Biochemist: The target is the transcriptional regulator FeaR from Enterobacterales, possibly a single domain of it: VGSITRLLQESMNNPALSETESEAALQAMVCLLRPVLHQRESVQPRRERQFQKVVTLIDDNIREEILRPEWIAGETGMSVRSLYRMFADKGLVVAQYIRNRRLDFCADAIRHAADDEKLAGIGFHWGFSDQSHFSTVFKQRFGMTPGEYRRKFR

The starting minibinder is: MSKKEKEKLKKIINILKIQAKIVQQLIKNIDDDDDDDDDDDDDEFELLLLFEKIMERYDSYQIILNQ

The two are predicted to dock like this:
């Protein structure tokens, strides 16, 4: 485990090393680990209910400044480490998940906005203080800018 | 961005995706074994930090690719 972690960290720190060799080595690791690791996967209803509780809390408080990992953990009765692990198990990062949910609410707001409503106001309303950043991450998530989205879904 | 630069970026993104998958599986393996083992807390924490770092870099490169 420690050796694999160190190799992964070195690969990240030195991306100029052969990309082809790094990909092949990583794919070989996946192939060798998949049979052992995959067999341990199981459905756990308690963990799923707790995850849904966290998701609901996030949605209910999506506009709030206090919506941070520490606050979420406290409100749901878990440690911050457990919260991070819960999202990592799903292939998610808590901060990125919150940002993406805010973008989802922005997209819904754009679909229902009046024609004269400013897009910067929508981004600000949902927690984005930088219009350029808002447009960039919105485009990453939806494949088009907020302005293009509004034109397409009016 | 040139076609060469886009292809290089796509390869880097693929490597990051595979790295994230490996780290995710290692985290799951520790979680399934024993939650009461204090010696494993440092190893799990390192894996969680590594996962976050990989996903941040993946996210950043996806943004660049989609510009």
């Amino acid at each position: 485990v420690g050796s694999i972690t160190r190799l992964l960290q070195e690969s990240m720190n030195n991306p100029a090393l052969s990309e082809t060799e790094s990909e092949a080595a990583l794919q070989a690791m996946v192939c060798l680990l998949r049979p052992v690791l995959h067999q341990r996967e199981s459905v756990q209803p308690r963990r799923e209910r707790q995850f849904q509780k966290v998701v609901t809390l996030i949605d209910d408080n999506i506009r709030e400044e206090i919506l941070r990992p520490e606050w979420i953990a406290g409100e749901t009765g878990m440690s911050v480490r457990s919260l991070y692990r819960m999202f990592a198990d799903k292939g998610l990062v808590v901060a990125q998940y919150i940002r993406n949910r805010r973008l989802d609410f922005c997209a819904d707001a754009i679909r229902h906005a009046a024609d004269d409503e400013k897009l910067a106001g929508i981004g600000f309303h949902w927690g984005f203080s930088d219009q350029s950043h808002f447009s960039t991450v919105f485009k990453q998530r939806f494949g088009m800018t907020p302005g293009e989205y509004r034109r397409k879904f009016r | 961005m040139s076609k060469k630069e886009k292809e290089k970026l796509k390869k880097i993104i693929n490597i990051l995706k595979i790295q994230a998958k490996i780290v995710q599986q290692l985290i799951k393996n520790i979680d399934d074994d024993d939650d009461d083992d204090d010696d494993d807390d440092d190893d799990e924490f390192e894996l969680l930090l590594l996962f976050e770092k990989i996903m941040e870099r993946y996210d950043s490169y996806q943004i660049i690719l989609n510009q």

Structural biologist: All structures and effects on binding here are computed, and none has been tested experimentally.

Biochemist: The first trial changes the binder's glutamine 24 to tryptophan, leucine 26 to phenylalanine, phenylalanine 45 to glutamate and phenylalanine 51 to valine. What do the original residues touch?

Structural biologist: Gln24 hydrogen-bonds to the backbone of target Ala88 and Asp89, while Phe51 rests against target Ala88, Gly91 and Val93. Binder Leu26 and Phe45 only graze target Ile4 and Arg81, respectively. Predicted binding is much weaker, with no reliable placement of the binder, and no single substitution can be blamed.

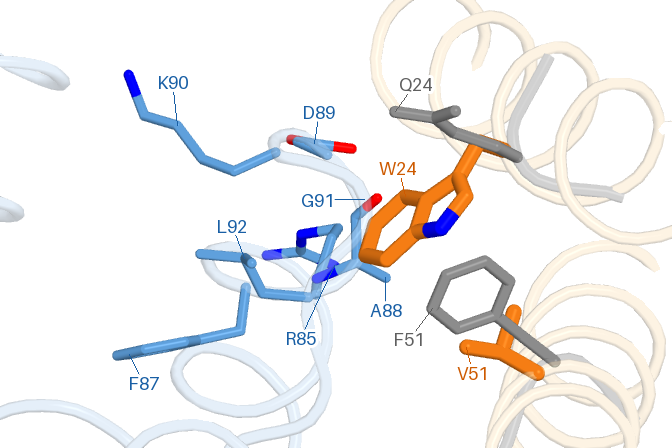
Glutamine 24 to tryptophan and phenylalanine 51 to valine, overlaid on the earlier pose near target Ala88, Asp89 and Gly91, with old side chains gray, new ones orange and target residues blue. Only one of the repeated predictions is pictured each time, with dashes for its possible hydrogen bonds; the text goes by what most predictions agree on, which may be fewer bonds.

Biochemist: What about aspartate 33 to tyrosine, leucine 47 to histidine, phenylalanine 51 to isoleucine and asparagine 66 to aspartate?

Structural biologist: Apart from Phe51, these contribute little contact. Asp33 has no stable partner, Leu47 brushes target Val1 and Thr5, and Asn66 brushes target Lys139 and Gln140. Predicted affinity decreases sharply, and the pose is again uncertain. Both trials remove the ring at binder position 51, which is suggestive but inconclusive.

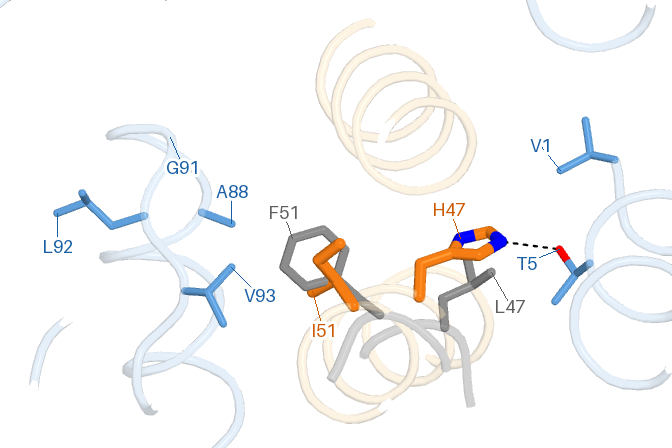
Phenylalanine 51 to isoleucine and leucine 47 to histidine, with target Val1, Thr5, Ala88 and Val93.

Biochemist: Next come isoleucine 15 to leucine, lysine 21 to leucine, phenylalanine 45 to leucine and aspartate 59 to glutamate.

Structural biologist: Ile15 lies against target Glu19 and Glu23, Lys21 sits near the like-charged target Arg34, and Phe45 skims target Arg81. Asp59 forms a salt bridge with target Arg99, hydrogen-bonds to Gln140 and touches Gln96. This variant ranks far worse and has no dependable pose. A longer acid might disturb Asp59's pairings, but that is untested alone.

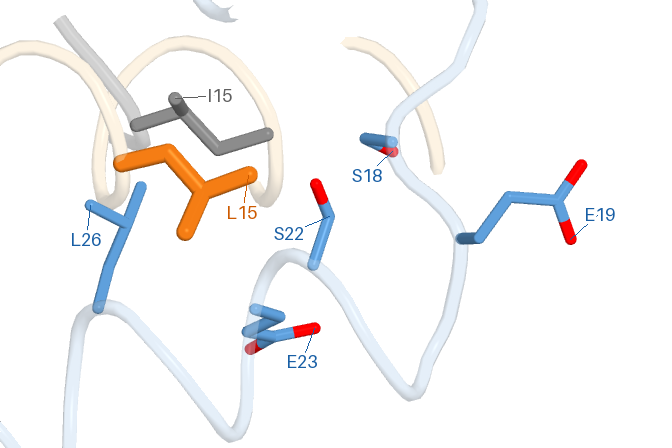
Isoleucine 15 to leucine, with target Glu19, Ser22, Glu23 and Leu26.

Biochemist: And isoleucine 15 to leucine by itself?

Structural biologist: Starting from that same first-helix contact with target Glu19 and Glu23, predicted binding is essentially unchanged. Leucine settles against target Ser22, Glu23 and Leu26, apparently an even trade. The previous loss therefore probably involves the other substitutions.

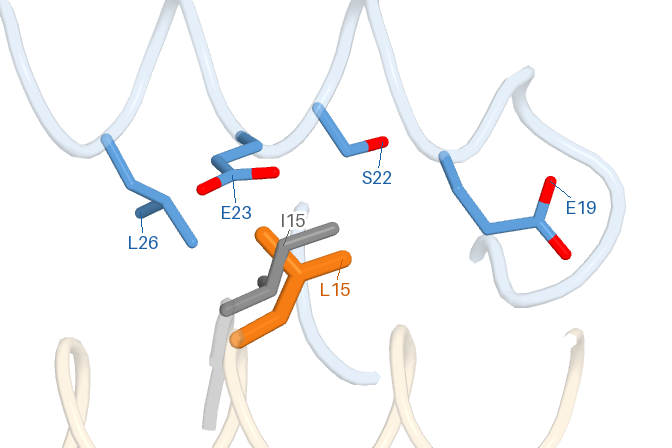
Isoleucine 15 to leucine, beside target Glu19, Ser22, Glu23 and Leu26.

Biochemist: What does leucine 48 to alanine do?

Structural biologist: Leu48, in the binder's second helix, presses against target Arg85. Predicted binding is greatly reduced, and no convincing pose remains. Arginine's side chain offers a hydrocarbon stretch for packing, and alanine is probably too short to cover it. The starting design is still the current lead.

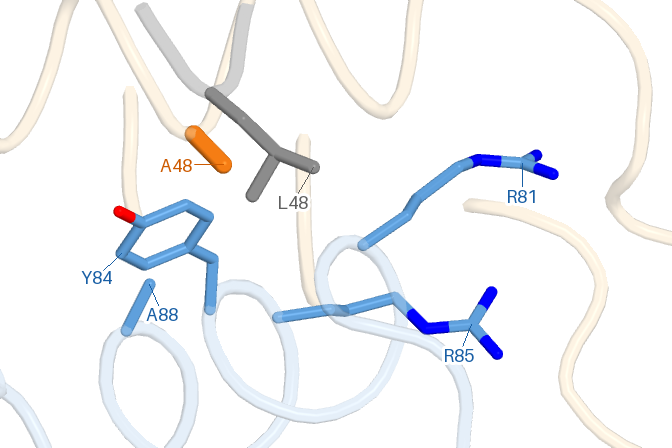
Leucine 48 to alanine, with target Arg81, Tyr84, Arg85 and Ala88.

Biochemist: How about aspartate 31 to proline?

Structural biologist: Asp31, in the loop between the binder's helices, makes salt bridges with target Arg47 and Arg85 but lies near the negative target Asp89. Predicted affinity increases greatly, making this the current lead. Pro31 only brushes target Arg40 and Arg85. However, the backbones of binder Ile27 and Ile30 now hydrogen-bond to Arg85, and binder Asp32 pairs with Arg47 and Arg85. Proline restricts the backbone, so it may favor a loop shape that presents these neighbors well.

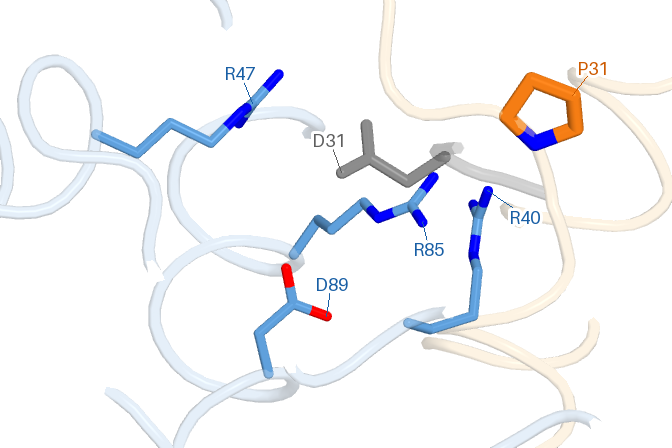
Aspartate 31 to proline, with target Arg40, Arg47, Arg85 and Asp89.

Biochemist: On that background, take glutamine 19 to isoleucine, lysine 28 to asparagine, aspartate 32 to tyrosine and leucine 48 to tryptophan.

Structural biologist: Gln19 hydrogen-bonds to target Ser11 and touches target Leu26, and Lys28 leans on target Asp89. Asp32 holds the salt bridges just described, and Leu48 covers target Arg85. The result ranks far worse, without a trustworthy pose. Lost polar pairings or crowding by tryptophan could each contribute.

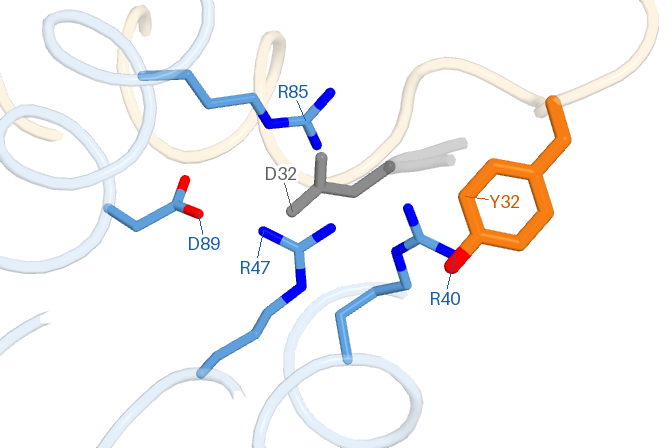
Aspartate 32 to tyrosine, overlaid on the earlier pose near target Arg47, Arg85 and Asp89.

Biochemist: What happens with glutamine 24 to arginine, aspartate 43 to lysine, phenylalanine 45 to methionine and glutamate 52 to glutamine?

Structural biologist: Gln24 bonds to the backbone of target Ala88 and Asp89, and Asp43 touches target Val1. Phe45 barely reaches target Arg81, as Glu52 does target Tyr84 and Val93. Predicted binding is improved, and all four substitutions enter the current lead. Arg24 keeps the backbone bonds and adds contact with target Gly91, while Lys43 has no steady partner. Met45 packs against target Arg81 and Tyr84, and Gln52 against Tyr84 and Val93. Elsewhere, binder Leu16 gains target Met12 and binder Glu46 bonds to target Gln9, though some other contacts fade. Closer packing around Tyr84 may help, but the credit belongs to the group.

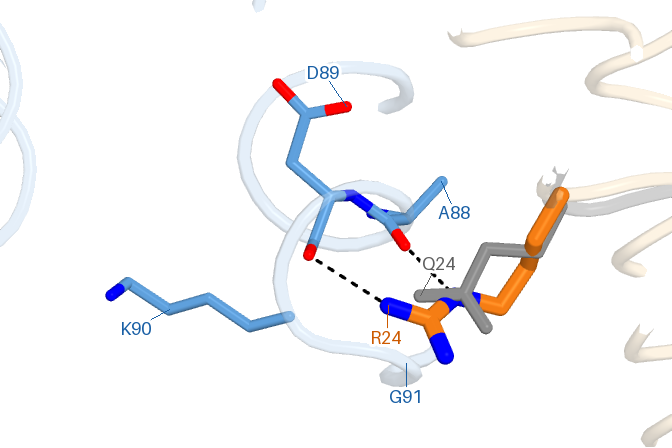
Glutamine 24 to arginine, with target Ala88, Asp89, Lys90 and Gly91.

Biochemist: Now phenylalanine 51 to tyrosine?

Structural biologist: Phe51 still sits on target Ala88, Gly91 and Val93. The variant ranks about level with the current lead. Tyrosine keeps the packing on Ala88 and Val93 and hydrogen-bonds to the backbone of target Gly91 and Leu92. Those bonds may merely repay the cost of taking a hydroxyl out of water.

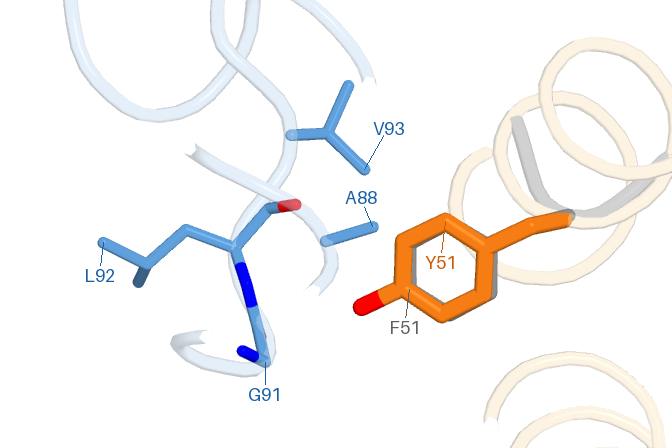
Phenylalanine 51 to tyrosine, with target Ala88, Gly91, Leu92 and Val93.

Biochemist: And the binder's leucine 26 to methionine?

Structural biologist: In the current lead, this first-helix leucine packs against target Ile4 and Leu33. Predicted affinity holds steady. Methionine keeps Ile4 and exchanges Leu33 for target Val1, so one hydrophobic contact seems to replace another.

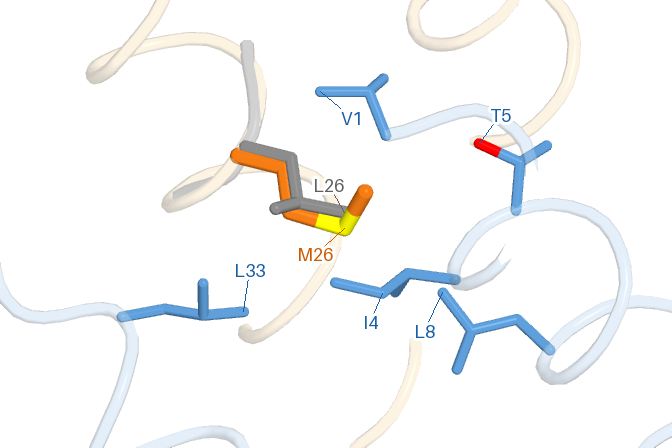
Leucine 26 to methionine, with target Val1, Ile4 and Leu33.

Biochemist: Suppose we combine arginine 24 to glutamine, isoleucine 30 to phenylalanine, phenylalanine 51 to tyrosine and isoleucine 54 to leucine.

Structural biologist: Arg24 and Phe51 both engage the target around Ala88 and Gly91, Ile30's backbone bonds to target Arg85, and Ile54 touches target Met12. Predicted binding stays about the same. Gln24 retains only the Ala88 bond, Tyr51 bonds to Gly91's backbone, and Phe30 and Leu54 preserve the old contacts. Arg24 thus looks dispensable, at least in this combination.

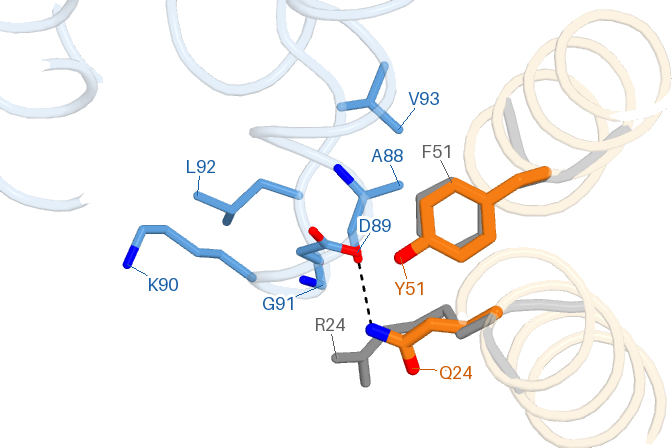
Phenylalanine 51 to tyrosine and arginine 24 to glutamine, with target Ala88, Asp89, Gly91 and Val93.

Biochemist: What about lysine 53 to histidine?

Structural biologist: Lys53, on the second helix, rests against target Met12. There is no clear change in predicted binding. Histidine makes no lasting contact, suggesting that the lysine's packing contributes little.

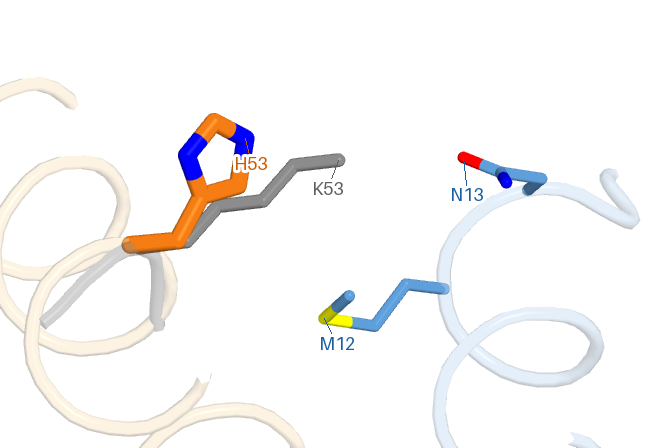
Lysine 53 to histidine, near target Met12 and Asn13.

Biochemist: And asparagine 29 to glutamine?

Structural biologist: Asn29 ends the first helix and just reaches target Leu33. The ranking hardly moves. Glutamine grazes target Val1 as well, probably too lightly to matter.

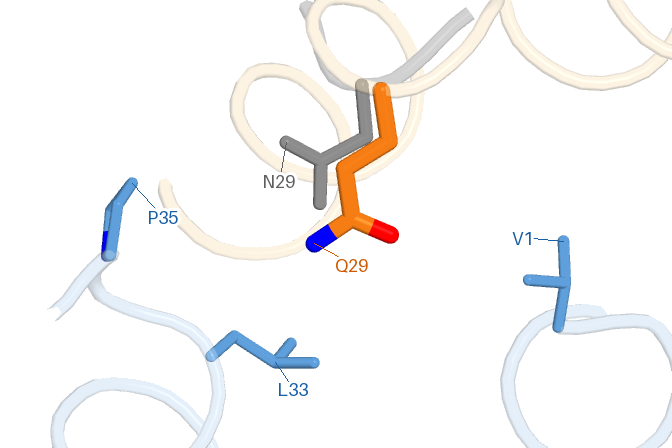
Asparagine 29 to glutamine, with target Val1, Leu33 and Pro35.

Biochemist: How does lysine 11 to glutamine fare?

Structural biologist: Lys11, in the first helix, has no regular target partner. Predicted affinity is similar. Glutamine only skims target Thr20 and Glu23, as fits a peripheral position.

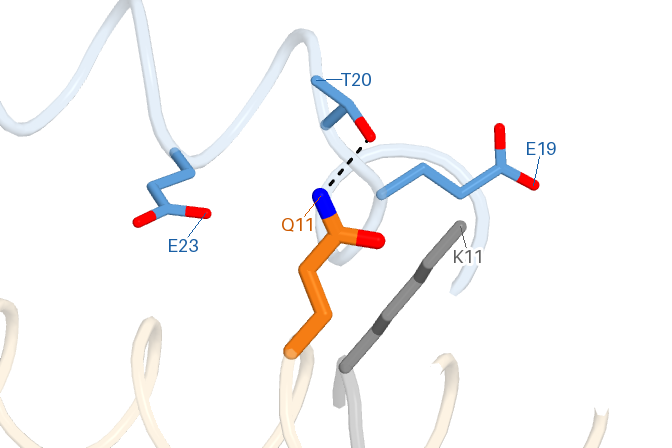
Lysine 11 to glutamine, near target Glu19, Thr20 and Glu23.

Biochemist: And glutamate 56 to isoleucine?

Structural biologist: Glu56, in the second helix, has faint contact with target Gln96. Predicted binding is neither stronger nor weaker. Isoleucine's contact is just as faint, so it probably finds little surface to bury.

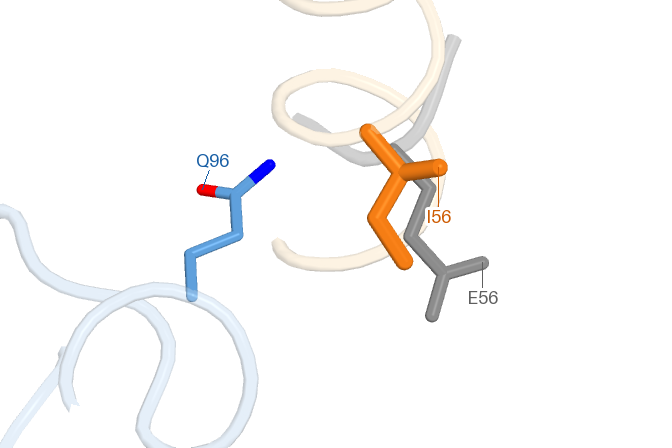
Glutamate 56 to isoleucine, beside target Gln96.

Biochemist: What about aspartate 41 to leucine?

Structural biologist: Asp41, early in the second helix, packs against target Arg81 and forms a salt bridge with it. Predicted binding is about unchanged. Leucine keeps the packing without the charge, perhaps tolerated because binder Glu44 also pairs with Arg81 in the current lead.

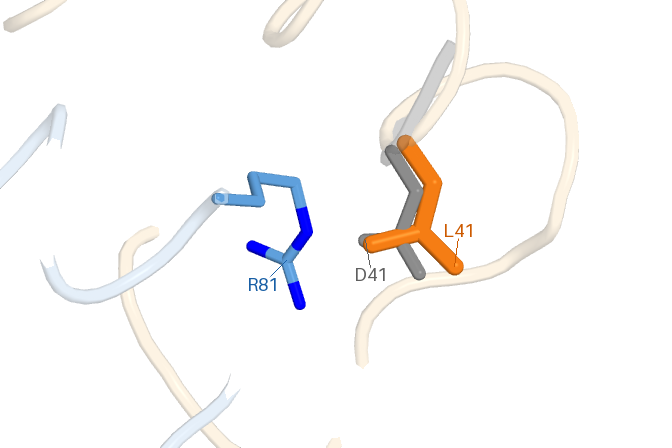
Aspartate 41 to leucine, beside target Arg81.

Biochemist: And glutamate 44 to phenylalanine?

Structural biologist: Glu44 lies against target Arg81 and Arg85, with salt bridges to both. Predicted affinity decreases steeply. The ring packs on both arginines and target Tyr84 but cannot balance their charge, which likely explains much of the loss. Binder Arg24 also loses its bonds to the target backbone.

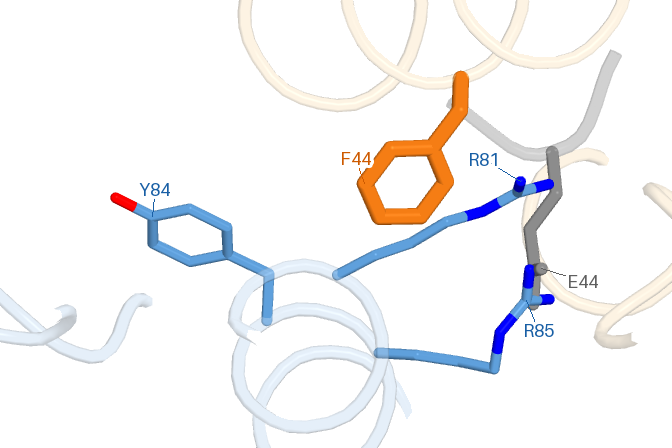
Glutamate 44 to phenylalanine, with target Arg81, Tyr84 and Arg85.

Biochemist: Which design comes out best overall?

Structural biologist: The one carrying aspartate 31 to proline, plus glutamine 24 to arginine, aspartate 43 to lysine, phenylalanine 45 to methionine and glutamate 52 to glutamine. It ranks far better than the start, with a confidently modeled interface: MSKKEKEKLKKIINILKIQAKIVRQLIKNIPDDDDDDDDDDDKEMELLLLFQKIMERYDSYQIILNQ

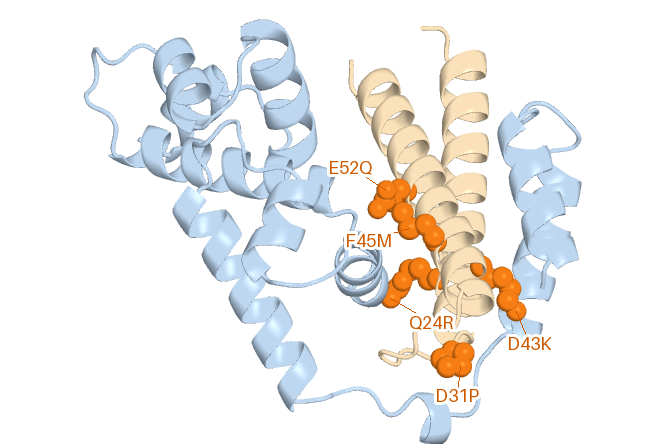
The final complex, with the target pale blue, the binder pale orange and side chains that differ from the start as orange spheres.

Biochemist: So what does this target want from a binder?

Structural biologist: The predictions favor careful fitting around target Arg81 and Arg85: an acid at binder position 44, leucine's bulk at 48, and proline at 31, with the nearby backbone and Asp32 engaging Arg85. Binder position 51 accepts phenylalanine or tyrosine against target Ala88 and Val93, and position 24 accepts arginine or glutamine for bonding to the target backbone.

Other contacts look useful but are not tested individually. Binder Ile18, Ile22 and Leu50 supply hydrophobic packing across target Leu8, Leu26 and Val30, while binder Gln19 and Asp59 pair with target Ser11 and Arg99.

The predictions argue against shrinking Leu48 to alanine or trading Glu44's charge for a ring and, less certainly, against removing the ring at 51. The substitutions tried at binder positions 11, 29, 41, 53 and 56 offer no predicted gain.